Q: The target is cytidine deaminase from Rhodobacterales: MTLTNSQIQNLITEAQAAMLEAHATYSNFMVGAALLMEDGSVIRGANIENASFGATICAERSAIASALSQGKRGIKAVAVTNATDAKITPCGICRQVLYEYGTDIPVICSNQMGEHIIYSISELLPHAFTLN

The starting antibody Fv, numbered sequentially along each chain, is: VH: QVQLVQSGAEVKKPGASVKVSCKASGYTFTKYDIHWVRQAPGQGLEWMGYIDLSSGETKYNEKFKGKATMTSDTSASTAYMELSSLRSDDTAVYYCAREIKFTLLLKYWGQGTTVTVSS VL: DIVMTQSPSTLSASVGDRVTITCKASQSVNKFVAWYQQKPGKAPKLLISDGSKLQSGVPSRFSGSGSGTEFTLTISSLQPDDFATYFCQQDDDFPVTFGQGTKLEIK

Predicted complex (target, then binder):
């Protein structure tokens, strides 16, 4: 799958908008995500922190849960962003979840300035665990 | 060492069709798209579209819809482009190219296939 | 479609010269311009992406700049190997479009 730079920038912008809705009350580390779905729709997610840290939902999982619960299928691309200068990559849990629902999809890792780098999910999670 | 090797030059009459092949080596064929680019004599480059080799889905430049058909044979690591209803203004060099993954940047190119259409 | 217009169409220069090729887009393409070099009978070679990002293996005498609608390719000290045709490409939106080319000739 090949993305235009307009598609990449739109997903980053959507992820930045999603980040503003983050519930990061404990860490103040706001993360936003945007999914490009097969039907062309863009689904947002933001991290949702919990006092029981194991119950925290990352931005990517929040977006995936929202998309799937709306009956959307086929993730074509994912953008993630944060409020720092670092080009954030998904955490290990989110890499595994993205691996489950996306084959070799692009993961656009961006910072607050919209600077980015693109990895495939197989690059981010080599030798991924599977139950097949 | 990514390599794209195209089929040889073709001479055709108006109304005929031609199928250009592009054999890939040095990488996992299905992990990248193959793009096709046209260059008429003395002219610039025109992007024709791509085929996604994992799904078989195609994206065409609107200018070439109905003229070009992009297909593949994954068992042979080969992409194809067929031009139908050839006209003299289809005379050009046709390139296949592989992108930098997920982008429209064309880093690896075939040697080009000259298609000449003359009456 | 986004039209990419290069100038000049032909440029004559000598070894050691500094040369500049300009590419103008019909609408803003942000920084999303790539530059290619093509020698006679050969496929194009990618030199620069994202307006200014030099590709690996490309000599540092090549540089790119610009954003929005106007972009430049600069060769700081022309070498014999640099006589070729140069194309800009916008990769901001579909369809991908190229400039008409600039032929760099030895004087």
């Amino acid at each position: 799958m090949t993305l235009t730079n307009s598609q990449i920038q739109n997903l980053i912008t959507e992820a930045q908008a999603a980040m503003l809705e983050a519930h990061a009350t404990y860490s103040n580390f706001m993360v936003g995500a945007a999914l490009l779905m097969e039907d062309g729709s863009v689904i947002r997610g933001a991290n949702i922190e919990n006092a029981s840290f194991g119950a925290t939902i990352c931005a990517e999982r929040s977006a995936i849960a929202s998309a799937l619960s709306q009956g959307k299928r086929g993730i074509k691309a994912v953008a993630v962003t944060n409020a720092t200068d670092a080009k954030i990559t998904p955490c290990g849990i989110c890499r595994q979840v993205l691996y489950e629902y996306g084959t070799d999809i692009p993961v656009i890792c961006s910072n607050q300035m919209g600077e980015h780098i693109i990895y495939s999910i197989s690059e981010l999670l080599p030798h991924a665990f599977t139950l097949n | 060492q990514v390599q794209l090797v195209q089929s040889g030059a073709e001479v055709k009459k108006p109304g005929a069709s031609v199928k250009v092949s592009c054999k890939a080596s040095g990488y996992t064929f299905t992990k990248y798209d193959i793009h096709w680019v046209r260059q008429a004599p003395g002219q610039g480059l025109e992007w024709m579209g791509y085929i996604d080799l994992s799904s078989g889905e195609t994206k065409y430049n609107e200018k070439f819809k109905g003229k070009a058909t992009m297909t593949s044979d994954t068992s042979a690591s080969t992409a194809y482009m067929e031009l139908s209803s050839l006209r003299s203004d289809d005379t050009a060099v046709y390139y296949c190219a592989r992108e930098i993954k997920f982008t429209l940047l064309l880093k690896y190119w075939g040697q080009g296939t000259t298609v000449t259409v003359s009456s | 479609d986004i039209v990419m217009t290069q100038s000049p169409s032909t440029l004559s220069a000598s070894v050691g010269d500094r040369v500049t090729i300009t590419c103008k887009a019909s609408q803003s393409v942000n920084k999303f311009v790539a530059w290619y070099q093509q020698k006679p009978g050969k496929a194009p070679k990618l030199l620069i992406s994202d307006g200014s990002k030099l590709q690996s293996g490309v000599p540092s005498r090549f540089s790119g700049s610009g954003s929005g609608t106007e972009f430049t390719l600069t060769i700081s000290s022309l070498q014999p190997d640099d006589f070729a045709t140069y194309f800009c490409q916008q990769d901001d939106d579909f369809p991908v479009t190229f400039g008409q080319g600039t032929k760099l000739e030895i004087k």

A: All the structures and binding effects discussed here come from prediction, and none has been measured.

Q: What does heavy K101R + light D92T do?

A: Heavy Lys101 forms a salt bridge with target Asp104, and light Asp92 hydrogen-bonds to target Ser6. Computed binding goes up, making this the working design. Heavy Arg101 keeps the bridge and adds a hydrogen bond to target Ser120. Light Thr92 bonds to target Thr4 and Ser6 through its backbone, while light Asp93 takes over the side-chain bond to Ser6. Either edit could be responsible.

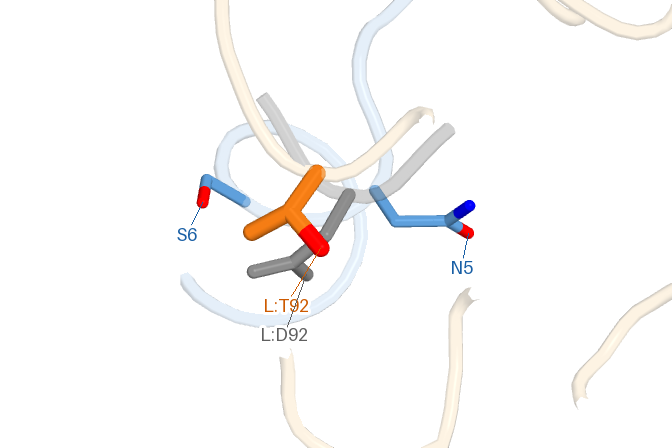
Light D92T beside target Asn5 and Ser6, with the old side chain gray, the new one orange and target residues blue. Each close-up shows one of several predicted models, with close polar atoms joined by dashes; the description keeps to bonds found in a majority of the models.

Q: How about light F32L + D93G?

A: Light Phe32 rests against target Asn5 and Gln9, and light Asp93 bonds to target Ser6. This variant comes out behind the working design in the prediction. Leucine reaches the same two residues, but glycine gives up the bond, and light Asp91 loses a backbone bond to target Asn5. Weaker hydrogen bonding to this helix may be the cost.

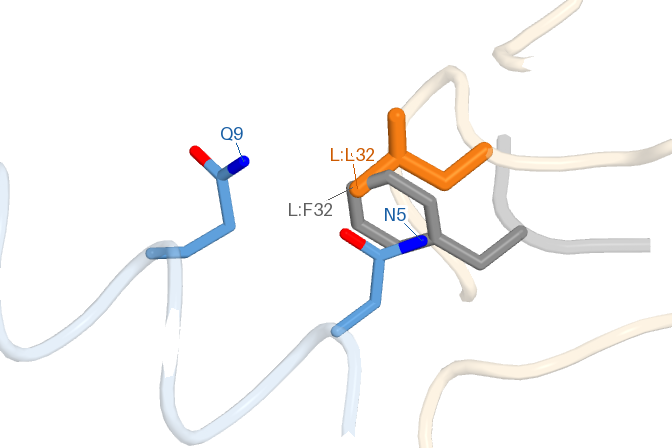
Light F32L with target Asn5 and Gln9.

Q: And light V96A?

A: Light Val96 has no lasting contact with the target. The variant comes out ahead in the prediction, and the edit is kept. Alanine has no steady contact either, but heavy His35 and light Phe94 now lie against target Thr2, the histidine also hydrogen-bonding to it. The smaller side chain may let these residues settle around the threonine.

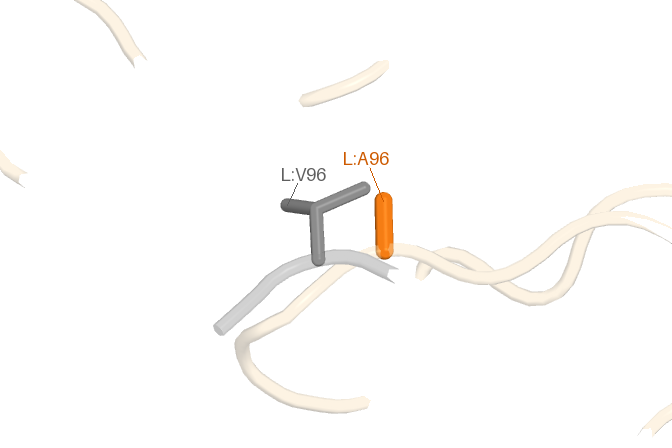
Light V96A, with no target residue near enough to draw.

Q: What happens with heavy L104W?

A: Heavy Leu104, in CDR-H3, sits against target Thr2 and Thr4. With tryptophan there, computed binding goes down. The ring touches both threonines, but light Phe94 loses contact with them, suggesting that the extra bulk crowds it out.

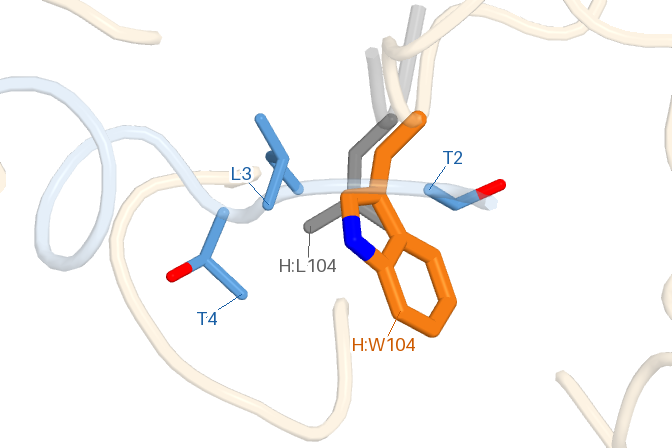
Heavy L104W with target Thr2, Leu3 and Thr4.

Q: What about heavy L104N + light D93F?

A: These replace the leucine on the two target threonines and the aspartate bonded to target Ser6. The pair falls behind in the prediction. Heavy Asn104 hydrogen-bonds to target Thr2 but leaves Thr4, and light Phe93 covers Ser6 without bonding. Heavy Asp33 and His35 lose their bonds to target Thr2, so the new polar group may disrupt an existing network.

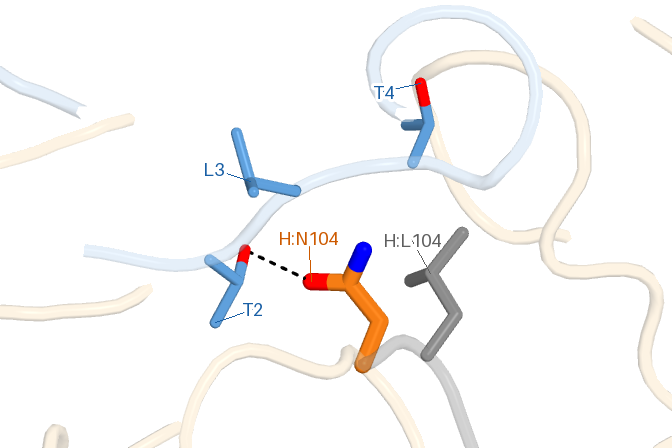
Heavy L104N with target Thr2, Leu3 and Thr4.

Q: How does heavy Y50F + light F32Q fare?

A: Heavy Tyr50 touches target Thr2, while light Phe32 spans target Asn5 and Gln9. Computed binding drops. Heavy Phe50 preserves its contact, but light Gln32 reaches only Asn5, and light Asp91 loses a backbone bond to that residue. Reduced coverage of the helix is a plausible cause, though neither edit is tested alone.

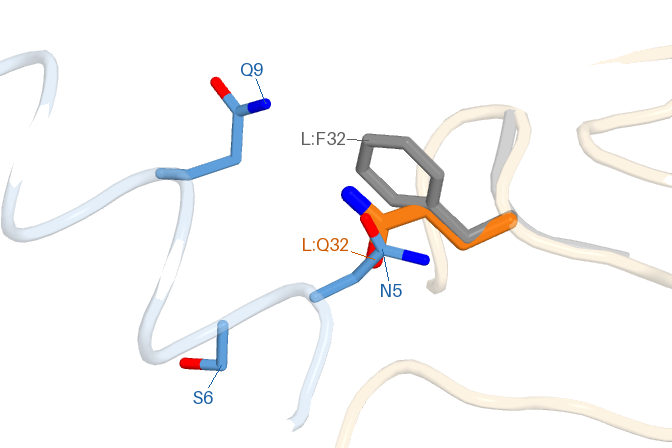
Light F32Q with target Asn5, Ser6 and Gln9.

Q: And heavy L104T?

A: The starting point is again leucine against target Thr2 and Thr4. Threonine comes out behind in the prediction, and it contacts only Thr2. Taken with tryptophan and asparagine, this suggests that leucine is long enough to span both target residues without displacing its neighbors.

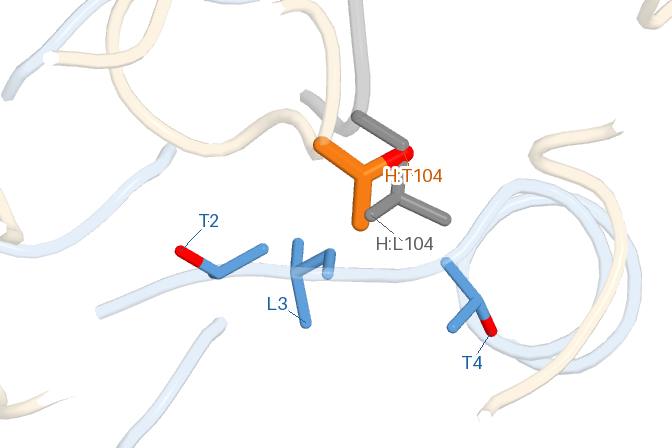
Heavy L104T with target Thr2, Leu3 and Thr4.

Q: What comes of heavy F102M + T103S?

A: Heavy Phe102 lies across the target's strand residues Pro106, Ile118 and Ser120, and shares a backbone hydrogen bond with target Leu3. Heavy Thr103 only grazes target Thr2 and Leu3. Computed binding goes down sharply. Serine remains marginal, while methionine keeps the backbone bond but misses Ile118, and heavy Arg101 loses its bridge to target Asp104. A flexible chain probably fills this largely nonpolar patch less well than a ring, though the serine may contribute.

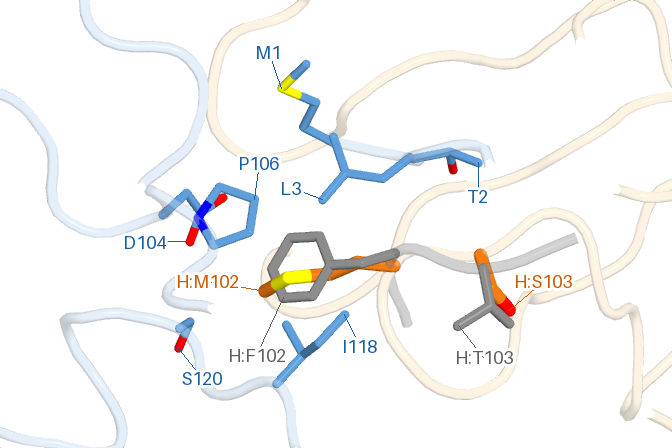
Heavy F102M + T103S with target residues including Leu3, Pro106, Ile118 and Ser120.

Q: What if heavy R101K restores the lysine?

A: Heavy Arg101 engages target Asp104 and Ser120. Computed binding is about level, and the working design retains arginine. Lysine loses both interactions and merely brushes Ser120, so they seem to add little. By inference, light D92T may explain the earlier paired gain.

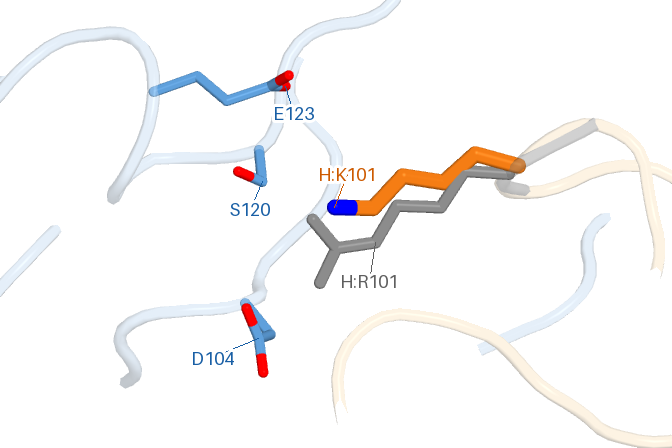
Heavy R101K with target Asp104, Ser120 and Glu123.

Q: How does heavy F102L + light F94L compare?

A: Heavy Phe102 covers the strand patch, and light Phe94 touches target Thr2 and Thr4. The variant lands far behind in the prediction. Its modelled placement is too uncertain for contacts to explain why.

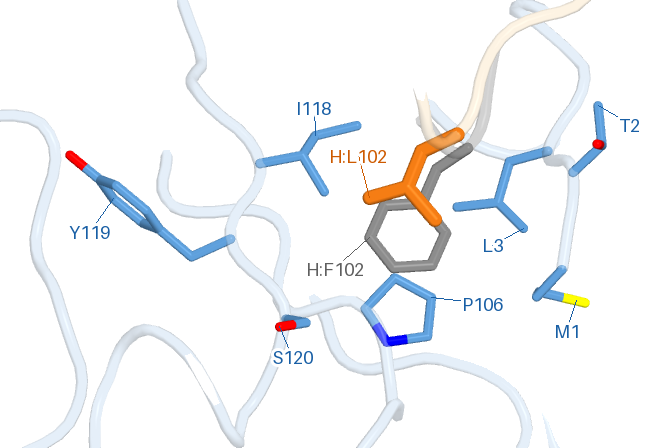
Heavy F102L with target residues including Pro106, Ile118 and Ser120.

Q: And heavy F102L alone?

A: This replaces only the ring on target Pro106, Ile118 and Ser120. Computed binding falls steeply, so this edit suffices for a large loss. Leucine keeps the backbone bond and touches Pro106 and Ile118, but not Ser120. Heavy Arg101 also abandons target Asp104 and Ser120 for Glu123. Hydrophobicity alone seems insufficient, and the ring's broad, flat shape probably matters.

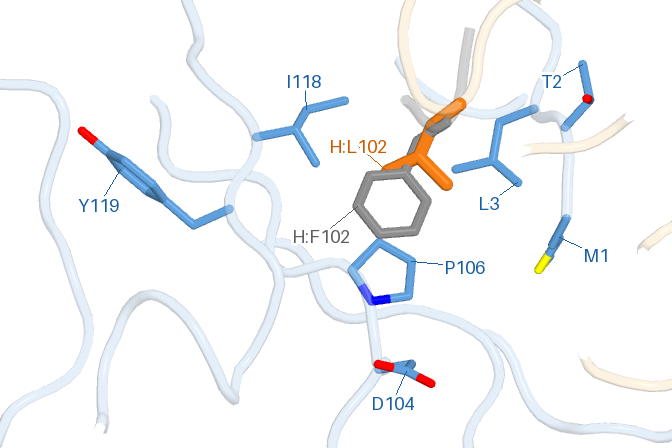
Heavy F102L with target residues including Asp104, Pro106 and Ile118.

Q: What does light D91W do?

A: Light Asp91, in CDR-L3, hydrogen-bonds to target Asn5 through both backbone and side chain. Tryptophan comes out far behind in the prediction. It presses against target Thr4, Asn5 and Ile8, but keeps only the bond between backbones, while light Phe94 loses target Thr2. The added surface apparently cannot replace a well-matched polar pairing.

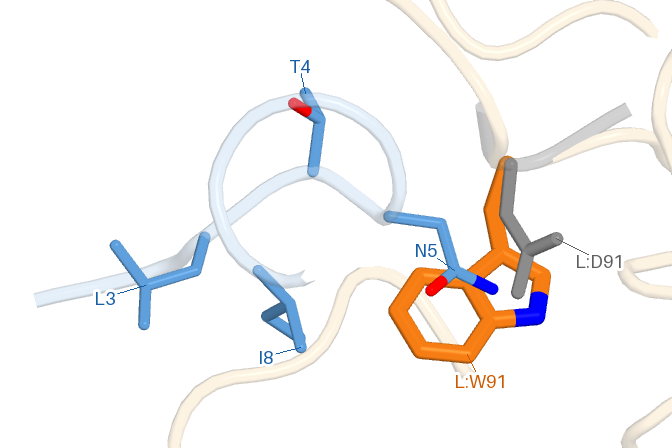
Light D91W with target Leu3, Thr4, Asn5 and Ile8.

Q: What about heavy Y50I + F102G?

A: Heavy Tyr50 meets target Thr2, and heavy Phe102 holds the strand patch and target Leu3's backbone. Computed binding goes down by a wide margin. Isoleucine shifts to target Met1, glycine retains only glancing contacts and no backbone bond, and heavy His35 lets go of target Thr2. Losing the phenylalanine is the likely main cost, given heavy F102L alone.

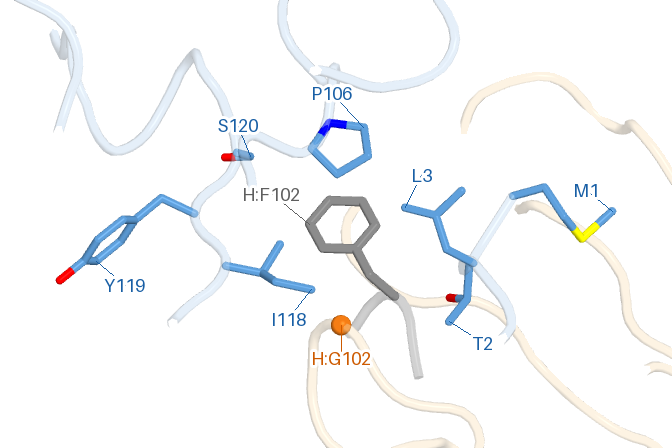
Heavy F102G with target residues including Leu3, Pro106, Ile118 and Ser120.

Q: And heavy D33H + Y50D?

A: Heavy Asp33 bonds to the backbone of target Met1 and Thr2 and to Thr2's side chain, with heavy Tyr50 against that threonine. The prediction puts this variant behind. Heavy His33 loses the bond to Thr2's backbone, and heavy Asp50 hardly reaches the target. Heavy His35 and Asp52 also lose their bonds, which suggests a looser fit around the target's N-terminus.

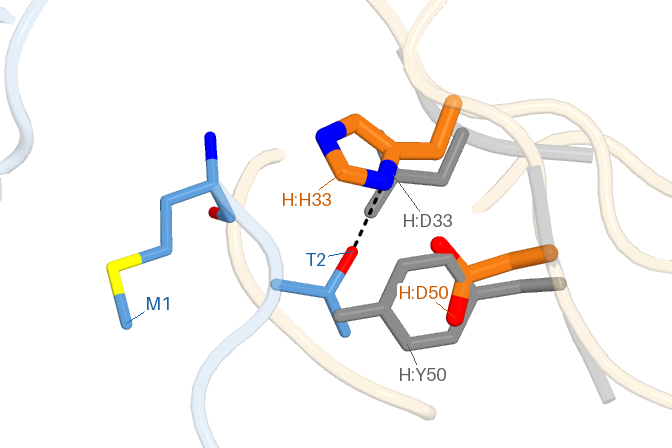
Heavy D33H + Y50D with target Met1 and Thr2.

Q: What happens with heavy K107E + light T92W?

A: Heavy Lys107 has no stable target contact, and light Thr92 uses its backbone to bond to target Thr4 and Ser6. Computed binding goes up, and both edits join the working design. Light Trp92 lies along target Asn5, Ser6 and Gln9, with backbone bonds to the first two. Covering the helix may explain the gain, although heavy Glu107, also without steady contact, could help indirectly.

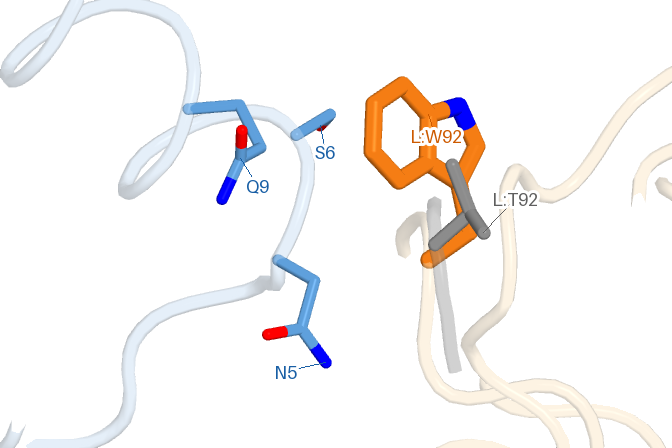
Light T92W with target Asn5, Ser6 and Gln9.

Q: Which design is best overall?

A: The one carrying heavy K101R + K107E and light D92W + V96A relative to the start. It comes out far ahead of the start in the prediction, with a confidently modelled interface: VH: QVQLVQSGAEVKKPGASVKVSCKASGYTFTKYDIHWVRQAPGQGLEWMGYIDLSSGETKYNEKFKGKATMTSDTSASTAYMELSSLRSDDTAVYYCAREIRFTLLLEYWGQGTTVTVSS VL: DIVMTQSPSTLSASVGDRVTITCKASQSVNKFVAWYQQKPGKAPKLLISDGSKLQSGVPSRFSGSGSGTEFTLTISSLQPDDFATYFCQQDWDFPATFGQGTKLEIK

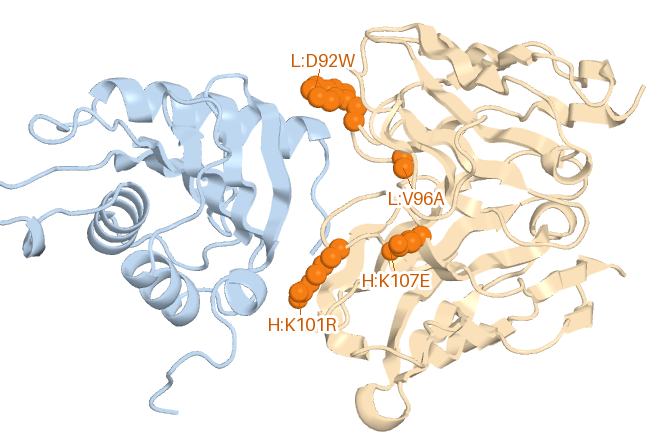
The final complex, with the target pale blue, the binder pale orange and side chains that differ from the start as orange spheres.

Q: What does this target want from a binder?

A: The predictions favor a grip on its N-terminus, the following helix and the nearby strands. For the strands, they favor phenylalanine at heavy 102, where every variant with a replacement falls far behind. Around target Met1, Thr2 and Thr4, they favor hydrogen bonds from heavy Asp33, His35 and Asp52, with packing from heavy Tyr50, the medium-sized heavy Leu104 and light Phe94, helped by a small residue at light 96.

Along the helix, they favor polar light Asp91 facing target Asn5 and, on the weaker evidence of paired edits, aspartate at light 93 and aromatic rings at light 32 and 92. Heavy 101 accepts arginine or lysine. The changes to avoid are removing the ring at heavy 102, enlarging or shortening heavy 104, and trading light Asp91's hydrogen bonds for bulk.